# Variants of an antibody Fv against a Cytophagales nucleotidyl transferase domain protein

## The starting interface

The starting design was an antibody Fv modelled against a largely helical face of a polymerase nucleotidyl transferase domain-containing protein from Cytophagales. All structures were computer models, and the effects on binding were predicted from them rather than measured.

Target sequence: MEATINPAIEPIVREFKTALQAMYGDRLREVILYGSYARGDYDDESDIDLMVVLSDEKVNTIGEVWKMGDLTTGLLFDYGKVISVLPVAASRFTTSYMPVYQNARREGIML

Starting design: VH: QVQLVQSGAEVKKPGSSVKVSCKASGGNFKYSPFNWVRQAPGQGLEWMGGIFPYNQEPNYAQKFQGRVTITADKSTSTAYMELSSLRSEDTAVYYCARIEPSSSSSYSYSEVWGQGTTVTVSS VL: QSVLTQPPSASGTPGQRVTISCSGSSSKIGSSSINWYQQLPGTAPKLLIYDNNKRASGVPDRFSGSKSGTSASLAISGLQSEDEADYYCAASLGNLWSYVFGGGIKLTVL

Predicted starting complex, target first:
């Protein structure tokens, strides 16, 4: 059963997930909405915060952000919303105590 | 409903090129990966290459690198495969296959194959 | 050169369970999503199994896939005469537009 996603951003996050399924194939474990849109305290200026959990043992964060850059720029052009992506290895997402990962585990909405 | 229709059979001379088209209908073309797979008479399936139409990024099997060009035209929803410097061993049926990622919350997809295009290379 | 190895043929009788194997000499199977395809004579291939063990829409539940180490398997239970076909494994090479196919295996139903 899917958690509630703001209808204004739902088409955007679904399009993002669809593209990543093709781009990453079996490497893609989860796409997680976190931050203000997951908590419900967003405003018109809020970024869409998306965590991209990959099966890789090590994730080159800068390299994966670069790979997604045309997609996020295209979605910004099409919808007018900034998408902030955070790629992460599944093991690091599961075990890290850094606040961003703790918050995503606690408050995040699995897409 | 997703459907794929490929261009018709071709007879070619050695040294020439062939360009096979794959017209897609239904689904979301720009986010549907396309793969080109050939099958020589009596032989198995051989992946030649594929493309993600959104970013126009082709990948090629090493065997075909330098001879194959795969493109996608988002405006006509058509994928293309061009094979140059044809030889008799390129005689085969050429298939396009389209992957359609699911719109559901699961990480699923479906896959549709074209009817195949026979290319005969003879002197 | 094929990265994925399949035996050239297999046979079974109606009602039996048969297992068709696919092996790799490298980590390609272990780190890759494996698909299985059925090709009936004179037709285009049809996806049976994707992502190692997920059944494509419309495929009977007597078809199942599994992967362990450097080997992947397609199991067909309750073998039927219409299962006589060529079967191919394929490995996804990091995305959905990069693949390698095994050599194929001809399944005969006796």
């Amino acid at each position: 059963m899917e958690a509630t996603i703001n209808p204004a951003i739902e088409p955007i996050v679904r399009e993002f997930k669809t593209a990543l399924q093709a781009m990453y194939g079996d490497r893609l474990r989860e796409v997680i909405l976190y931050g203000s849109y997951a908590r419900g305290d967003y405003d018109d200026e809020s970024d869409i915060d998306l965590m991209v959990v990959l099966s890789d043992e090590k994730v080159n964060t800068i390299g994966e952000v670069w790979k997604m850059g045309d997609l996020t720029t295209g979605l910004l052009f099409d919808y007018g919303k900034v998408i902030s992506v955070l790629p992460v290895a599944a093991s690091r997402f599961t075990t890290s105590y850094m606040p961003v990962y703790q918050n995503a585990r606690r408050e995040g909405i699995m897409l | 409903q997703v459907q794929l229709v490929q261009s018709g059979a071709e007879v070619k001379k050695p040294g020439s090129s062939v360009k096979v088209s794959c017209k897609a209908s239904g689904g979301n073309f720009k986010y549907s990966p396309f793969n080109w797979v050939r099958q020589a008479p009596g032989q198995g399936l051989e992946w030649m290459g594929g493309i993600f139409p959104y970013n126009q990024e082709p990948n090629y099997a090493q065997k075909f690198q330098g001879r194959v060009t795969i493109t996608a035209d988002k405006s006509t929803s058509t994928a293309y495969m061009e094979l140059s410097s044809l030889r008799s061993e390129d005689t085969a049926v050429y298939y396009c296959a389209r992957i359609e990622p699911s719109s559901s919350s699961s990480y699923s997809y479906s896959e549709v194959w074209g009817q195949g295009t026979t290319v005969t290379v003879s002197s | 050169q094929s990265v994925l190895t399949q035996p050239p043929s297999a046979s079974g009788t109606p009602g039996q369970r048969v297992t068709i194997s696919c092996s790799g000499s490298s980590s390609k199977i272990g780190s890759s999503s494996i698909n299985w395809y059925q090709q009936l004579p004179g037709t285009a291939p049809k996806l049976l199994i994707y992502d190692n063990n997920k059944r494509a829409s419309g495929v009977p539940d007597r078809f199942s896939g599994s992967k362990s180490g450097t080997s992947a398997s397609l199991a067909i239970s309750g073998l039927q005469s219409e299962d006589e076909a060529d079967y191919y494994c394929a490995a996804s090479l990091g995305n959905l537009w990069s693949y390698v196919f095994g050599g194929g295996i001809k399944l005969t139903v006796l």

Residues were numbered sequentially along each chain. Heavy-chain Y31 lay against target helix residues E15, T18 and A19 and hydrogen-bonded to E15, which also formed a salt bridge with heavy-chain K30. Further along, heavy-chain P33 met target A22, and heavy-chain F52 covered A22 and M23. Heavy-chain Y54 reached target D70 and L71. In CDR-H3, the backbone of heavy-chain S104 bonded to target K17, while heavy-chain Y107 lay among target K17, Q21, L28 and E30. Light-chain S33 rested on target D26, and light-chain L96 on target A22 and G25.

Each design was made from, and compared with, the best one so far, called the reference.

## CDR-H3 and the central target helix

Heavy-chain P101R was predicted to weaken binding. This CDR-H3 proline had only grazed target T18 and Q21, and the variant could not be placed reliably on the target. A long, charged side chain may have fitted poorly, or the loop may have needed proline's rigidity.

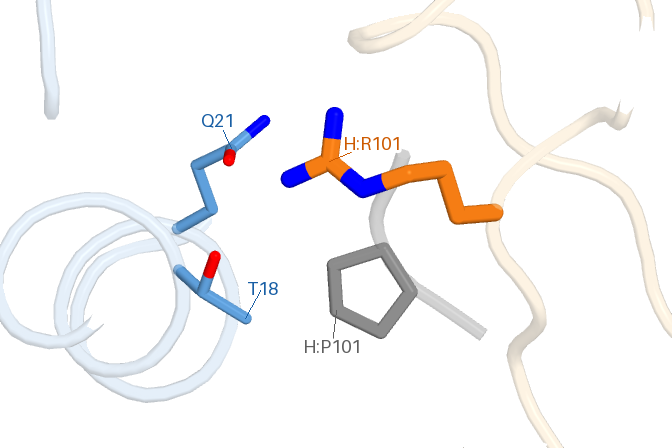
Heavy-chain P101R is overlaid on the reference pose near target T18 and Q21, with the old side chain gray, the new one orange and target residues blue. Each close-up shows one of several predicted models, with close polar atoms joined by dashes; the text counts only contacts that most of the models share.

Predicted affinity was lower for heavy-chain Y31F + heavy-chain S104G + light-chain L96P. These changes removed the hydroxyl available to target E15, made the backbone beside target K17 more flexible, and replaced the leucine covering target A22 and G25. No dependable pose emerged, and the loss could not be assigned to any one change.

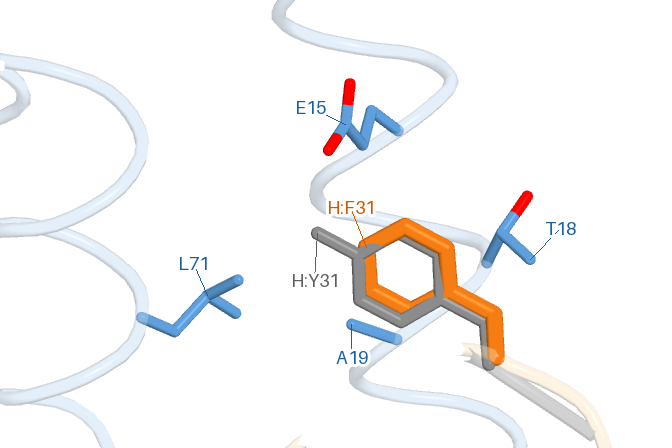
Heavy-chain Y31F is superimposed on the reference pose beside target E15, T18, A19 and L71.

## CDR-H1 and CDR-H2 around target L71

Heavy-chain Y54F was predicted to strengthen binding greatly. The CDR-H2 tyrosine had hydrogen-bonded to the backbone of target D70 and leaned on L71. Phenylalanine gave up that bond but packed against both residues, and heavy-chain Y31 now reached target L71 as well. A partly buried hydroxyl must shed water, so its hydrogen bond may have been worth less than a snug nonpolar fit. This design became the reference.

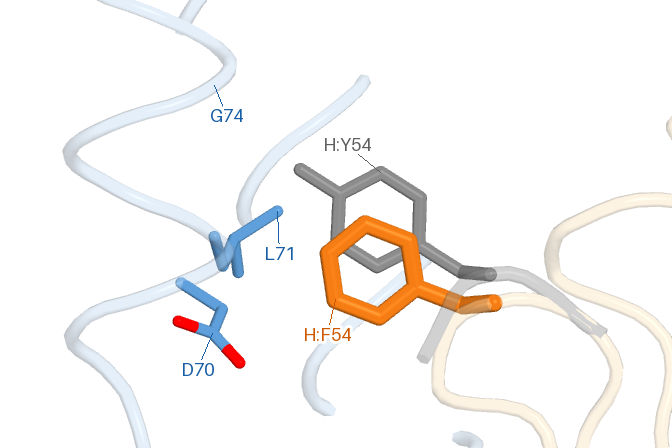
Heavy-chain Y54F is shown with target D70, L71 and G74.

The design carrying heavy-chain Y31N was expected to be a weaker binder. Asparagine hydrogen-bonded to target T18 and the E15 backbone and still touched A19, but lacked the ring's packing against E15, T18 and L71. Heavy-chain F54 also lost contact with target D70, as did heavy-chain Y107 with target R29. New contacts, from heavy-chain F52 to target A19 and between the backbones of light-chain L96 and target A22, apparently did not make up for the missing aromatic surface.

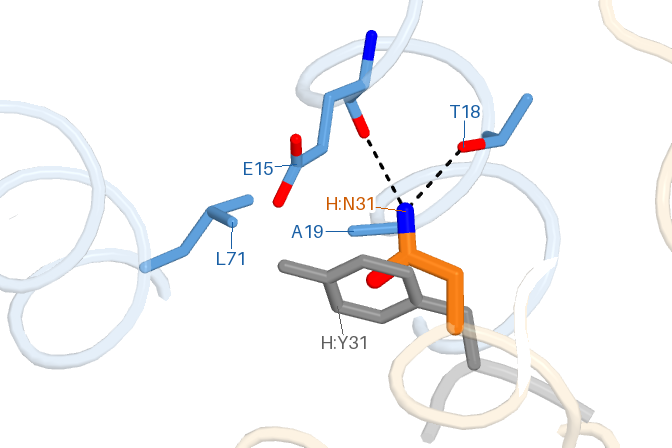
Heavy-chain Y31N is shown with target E15, T18, A19 and L71.

With heavy-chain Y31K + S106E + S108H, predicted affinity was much lower. In the reference, the tyrosine had bridged the central helix and target L71, heavy-chain S106 had skirted target K17 and Q21, and the backbone of heavy-chain S108 had bonded to Q21. The variant had no trustworthy pose. Loss of the ring and crowding in CDR-H3 were both plausible causes.

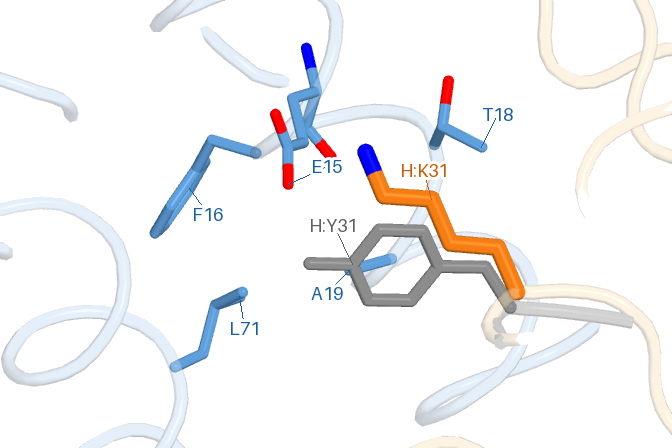
Heavy-chain Y31K is overlaid on the reference pose near target E15, F16, T18, A19 and L71.

Heavy-chain Y31S + heavy-chain P101Y + light-chain L96E was predicted to weaken binding sharply. All three original residues had rested on the central helix, and the Fv now adopted a different pose. Heavy-chain S31 lay loosely near target D47, D49 and S84. Heavy-chain Y101 packed against target T72, T73, L76 and V82 and bonded to T72 and the I83 backbone, while the backbone of light-chain E96 bonded to target N60. The move suggested that the changes together no longer suited the original site.

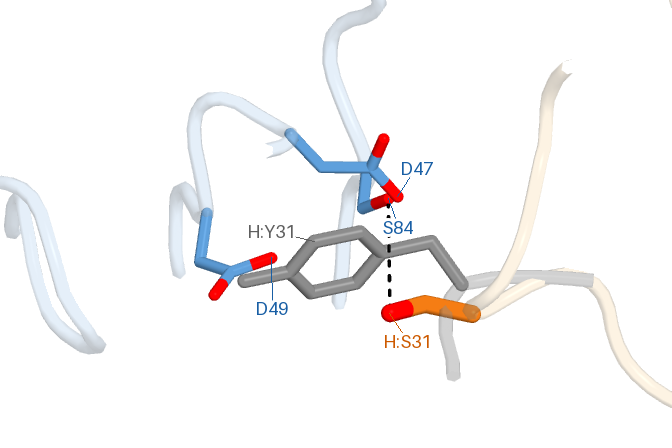
Heavy-chain Y31S is shown near target D47, D49 and S84, with the reference binder laid onto the new pose.

## Around target A22 and the interface rim

Predicted affinity was higher with heavy-chain P33A + light-chain W97Y. Alanine gave up the proline's contact with target A22, and tyrosine brushed only A22 where tryptophan had brushed A22 and M23. The gains appeared nearby: heavy-chain F52 reached target A19, light-chain L96 met target Q21, and the backbone of light-chain G94 bonded to target R27. The pair may have let neighbouring residues settle closer, and both changes were carried into the new reference.

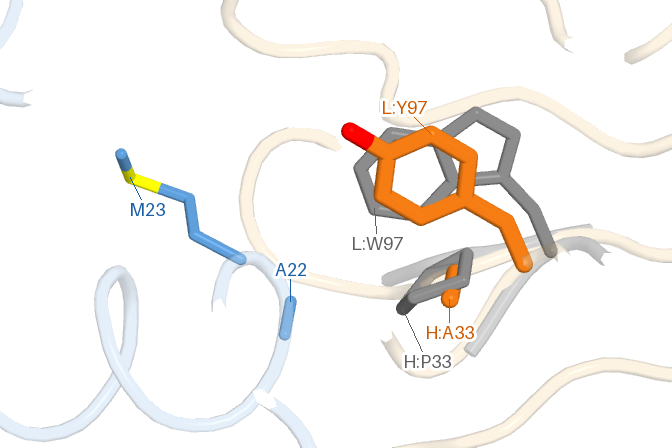
Light-chain W97Y and heavy-chain P33A are shown with target A22 and M23.

Heavy-chain P58A + S103D left predicted affinity essentially unchanged. Position 58 made no lasting target contact with either side chain. Aspartate at 103 only skimmed target R14 and T18, much as serine had skimmed R14, so the opposite charges yielded no salt bridge. The reference was retained.

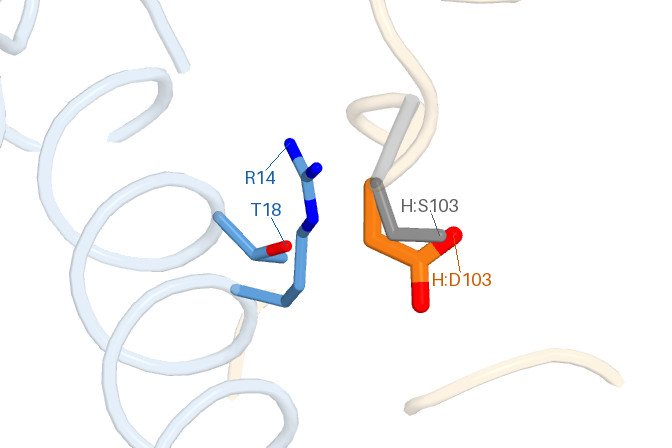
Heavy-chain S103D is shown with target R14 and T18.

Heavy-chain Q56G + heavy-chain P58A + light-chain S33G was expected to give a stronger binder. Neither heavy-chain position engaged the target consistently before or after, and the light-chain glycine touched target D26 less than serine had. The contacts therefore did not explain the gain, although glycine could have allowed more favorable loop shapes. All three changes entered the reference.

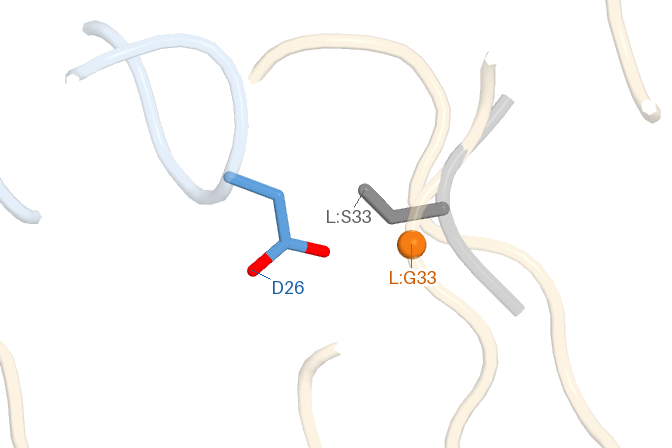
Light-chain S33G is shown with target D26.

## The serine stretch of CDR-H3

Heavy-chain S103T was predicted to have little effect on binding. In the current reference the serine backbone bonded to target R14, whereas threonine made only glancing contact with R14 and T18. That bond seemed to contribute little, and the change was not kept.

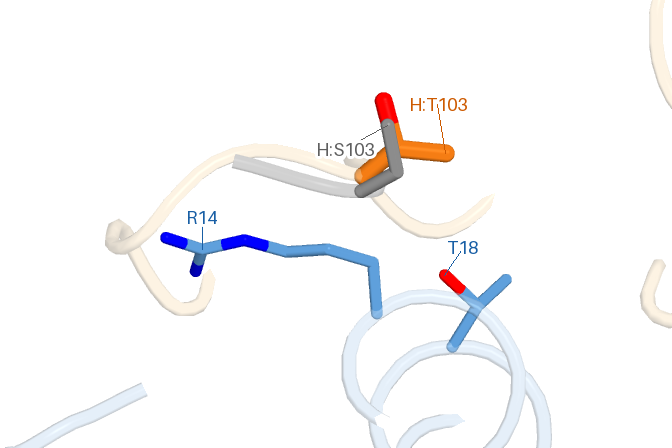
Heavy-chain S103T is shown with target R14 and T18.

For heavy-chain S102R, predicted affinity was also about the same. Serine had sat just within reach of target T18 and Q21, and arginine merely grazed Q21, while light-chain D51 lost its packing against target D26. The position appeared to have room for a large side chain but little to offer it, and the reference stood.

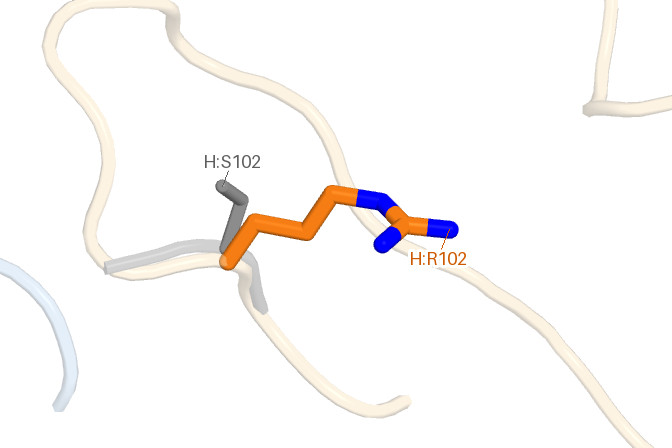
Heavy-chain S102R is shown with no target residue close enough to be drawn.

Heavy-chain S105K + light-chain G33I lowered predicted affinity. Lysine lay against target L111, but the serine's backbone bond to target K17 was lost. Isoleucine pressed on target D26, which glycine had scarcely reached. Either the lost bond or a bulky nonpolar group beside a carboxylate could have outweighed the added packing.

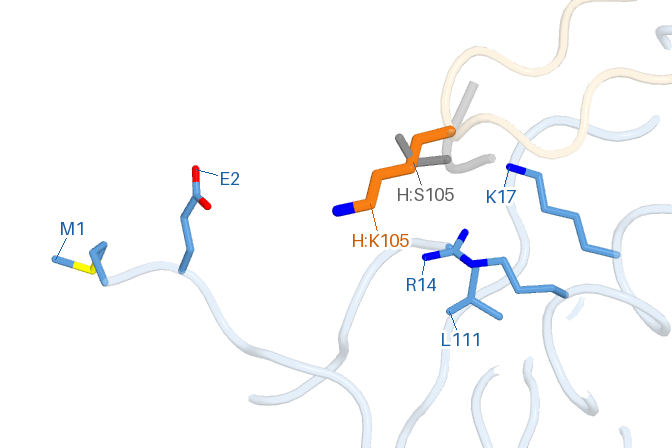
Heavy-chain S105K is shown with target M1, E2, R14, K17 and L111.

## CDR-L3 and the heavy-chain aromatic contacts

The design with heavy-chain K30R + heavy-chain I99T + light-chain L96G was expected to be a far weaker binder. Glycine kept the backbone bond to target A22 but lost the leucine's packing on Q21, A22 and G25, and the pose shifted. Heavy-chain R30 formed a salt bridge with target D78, whereas lysine had only brushed E15, and heavy-chain Y31 switched its hydrogen bond from target E15 to D78. Heavy-chain T99 met target T18, where isoleucine had made no steady contact, and heavy-chain A33 and Y109 reached target A22 and Q21, respectively. However, heavy-chain P101 lost its packing on target Q21, and heavy-chain S104 its bond to target K17. The leucine may have helped hold the Fv in register, though its role was not isolated.

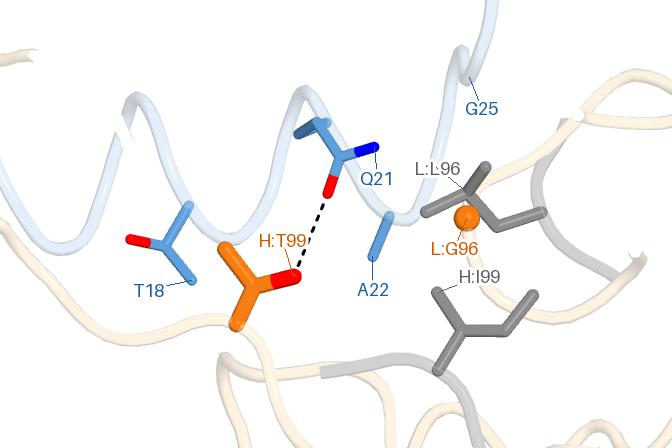
Light-chain L96G and heavy-chain I99T are shown with target T18, Q21, A22 and G25.

Heavy-chain F54K was predicted to weaken binding. Phenylalanine had covered target D70 and L71, while lysine hardly reached L71 and formed no salt bridge with D70. Heavy-chain Y31 also lost contact with target L71, and heavy-chain S108 lost its backbone bond to target Q21. Together with the tyrosine comparison, this suggested that the site preferred a nonpolar ring despite the nearby acid.

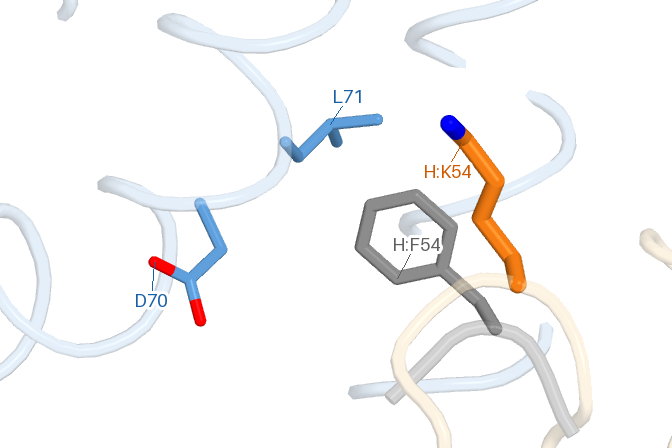
Heavy-chain F54K is shown with target D70 and L71.

Predicted affinity was far lower for heavy-chain Y31F + light-chain N95M. Phenylalanine preserved the packing on target E15, T18, A19 and L71 but could not hydrogen-bond to E15. Methionine exchanged the asparagine's close contact with target M23 for faint ones along A22 to G25. The hydroxyl at heavy-chain position 31 may thus have mattered, but the light-chain change could equally have been responsible.

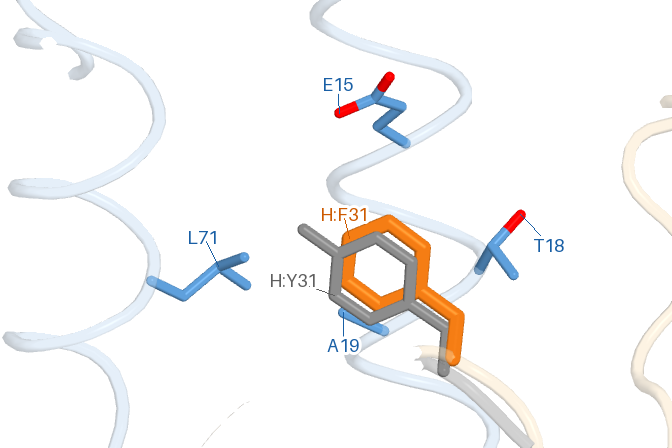
Heavy-chain Y31F is shown with target E15, T18, A19 and L71.

## The interface as a whole

The best design combined heavy-chain P33A + Y54F + Q56G + P58A with light-chain S33G + W97Y. Its predicted affinity was much higher than that of the starting design, and its interface was modelled with confidence.

Best design: VH: QVQLVQSGAEVKKPGSSVKVSCKASGGNFKYSAFNWVRQAPGQGLEWMGGIFPFNGEANYAQKFQGRVTITADKSTSTAYMELSSLRSEDTAVYYCARIEPSSSSSYSYSEVWGQGTTVTVSS VL: QSVLTQPPSASGTPGQRVTISCSGSSSKIGSSGINWYQQLPGTAPKLLIYDNNKRASGVPDRFSGSKSGTSASLAISGLQSEDEADYYCAASLGNLYSYVFGGGIKLTVL

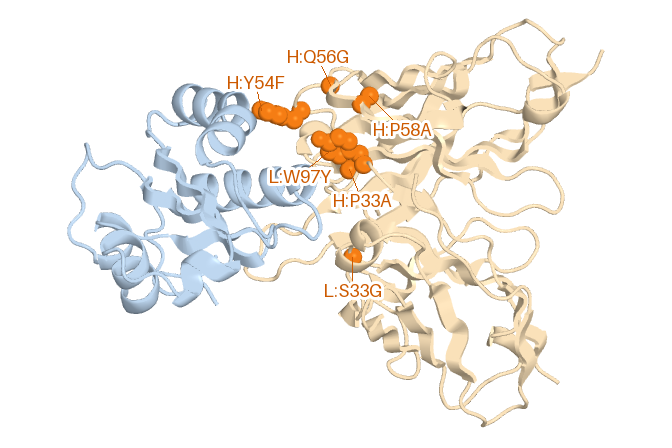
The whole complex is shown with the target pale blue, the binder pale orange and the side chains that differ from the start as orange spheres.

The predictions favored aromatic cover of the target's helical face. The clearest preferences were for phenylalanine at heavy-chain 54, against target D70 and L71, and tyrosine at heavy-chain 31, which combined broad packing with a bond to target E15. Heavy-chain F52 covered target A19, A22 and M23, and heavy-chain Y107 packed beside the helix while bonding to the backbone of target V31 and L111, although neither was varied.

Around these rings, the models favored leucine at light-chain 96 over target Q21, A22 and G25, asparagine at light-chain 95 against target M23, and proline at heavy-chain 101. Heavy-chain serines 103 to 106 and 108 offered backbone bonds to target R14, K17 and Q21, while heavy-chain 102 and 103 tolerated substitution without benefit. Smaller residues at heavy-chain 33, 56 and 58 and light-chain 33 and 97 were favored as groups; light-chain 95 and 96 were likewise changed only in combinations.

The predictions argued against a hydroxyl or positive charge at heavy-chain 54, replacing the tyrosine at heavy-chain 31, bulky residues at heavy-chain 101, and combinations that removed light-chain L96, even when new polar contacts formed in exchange.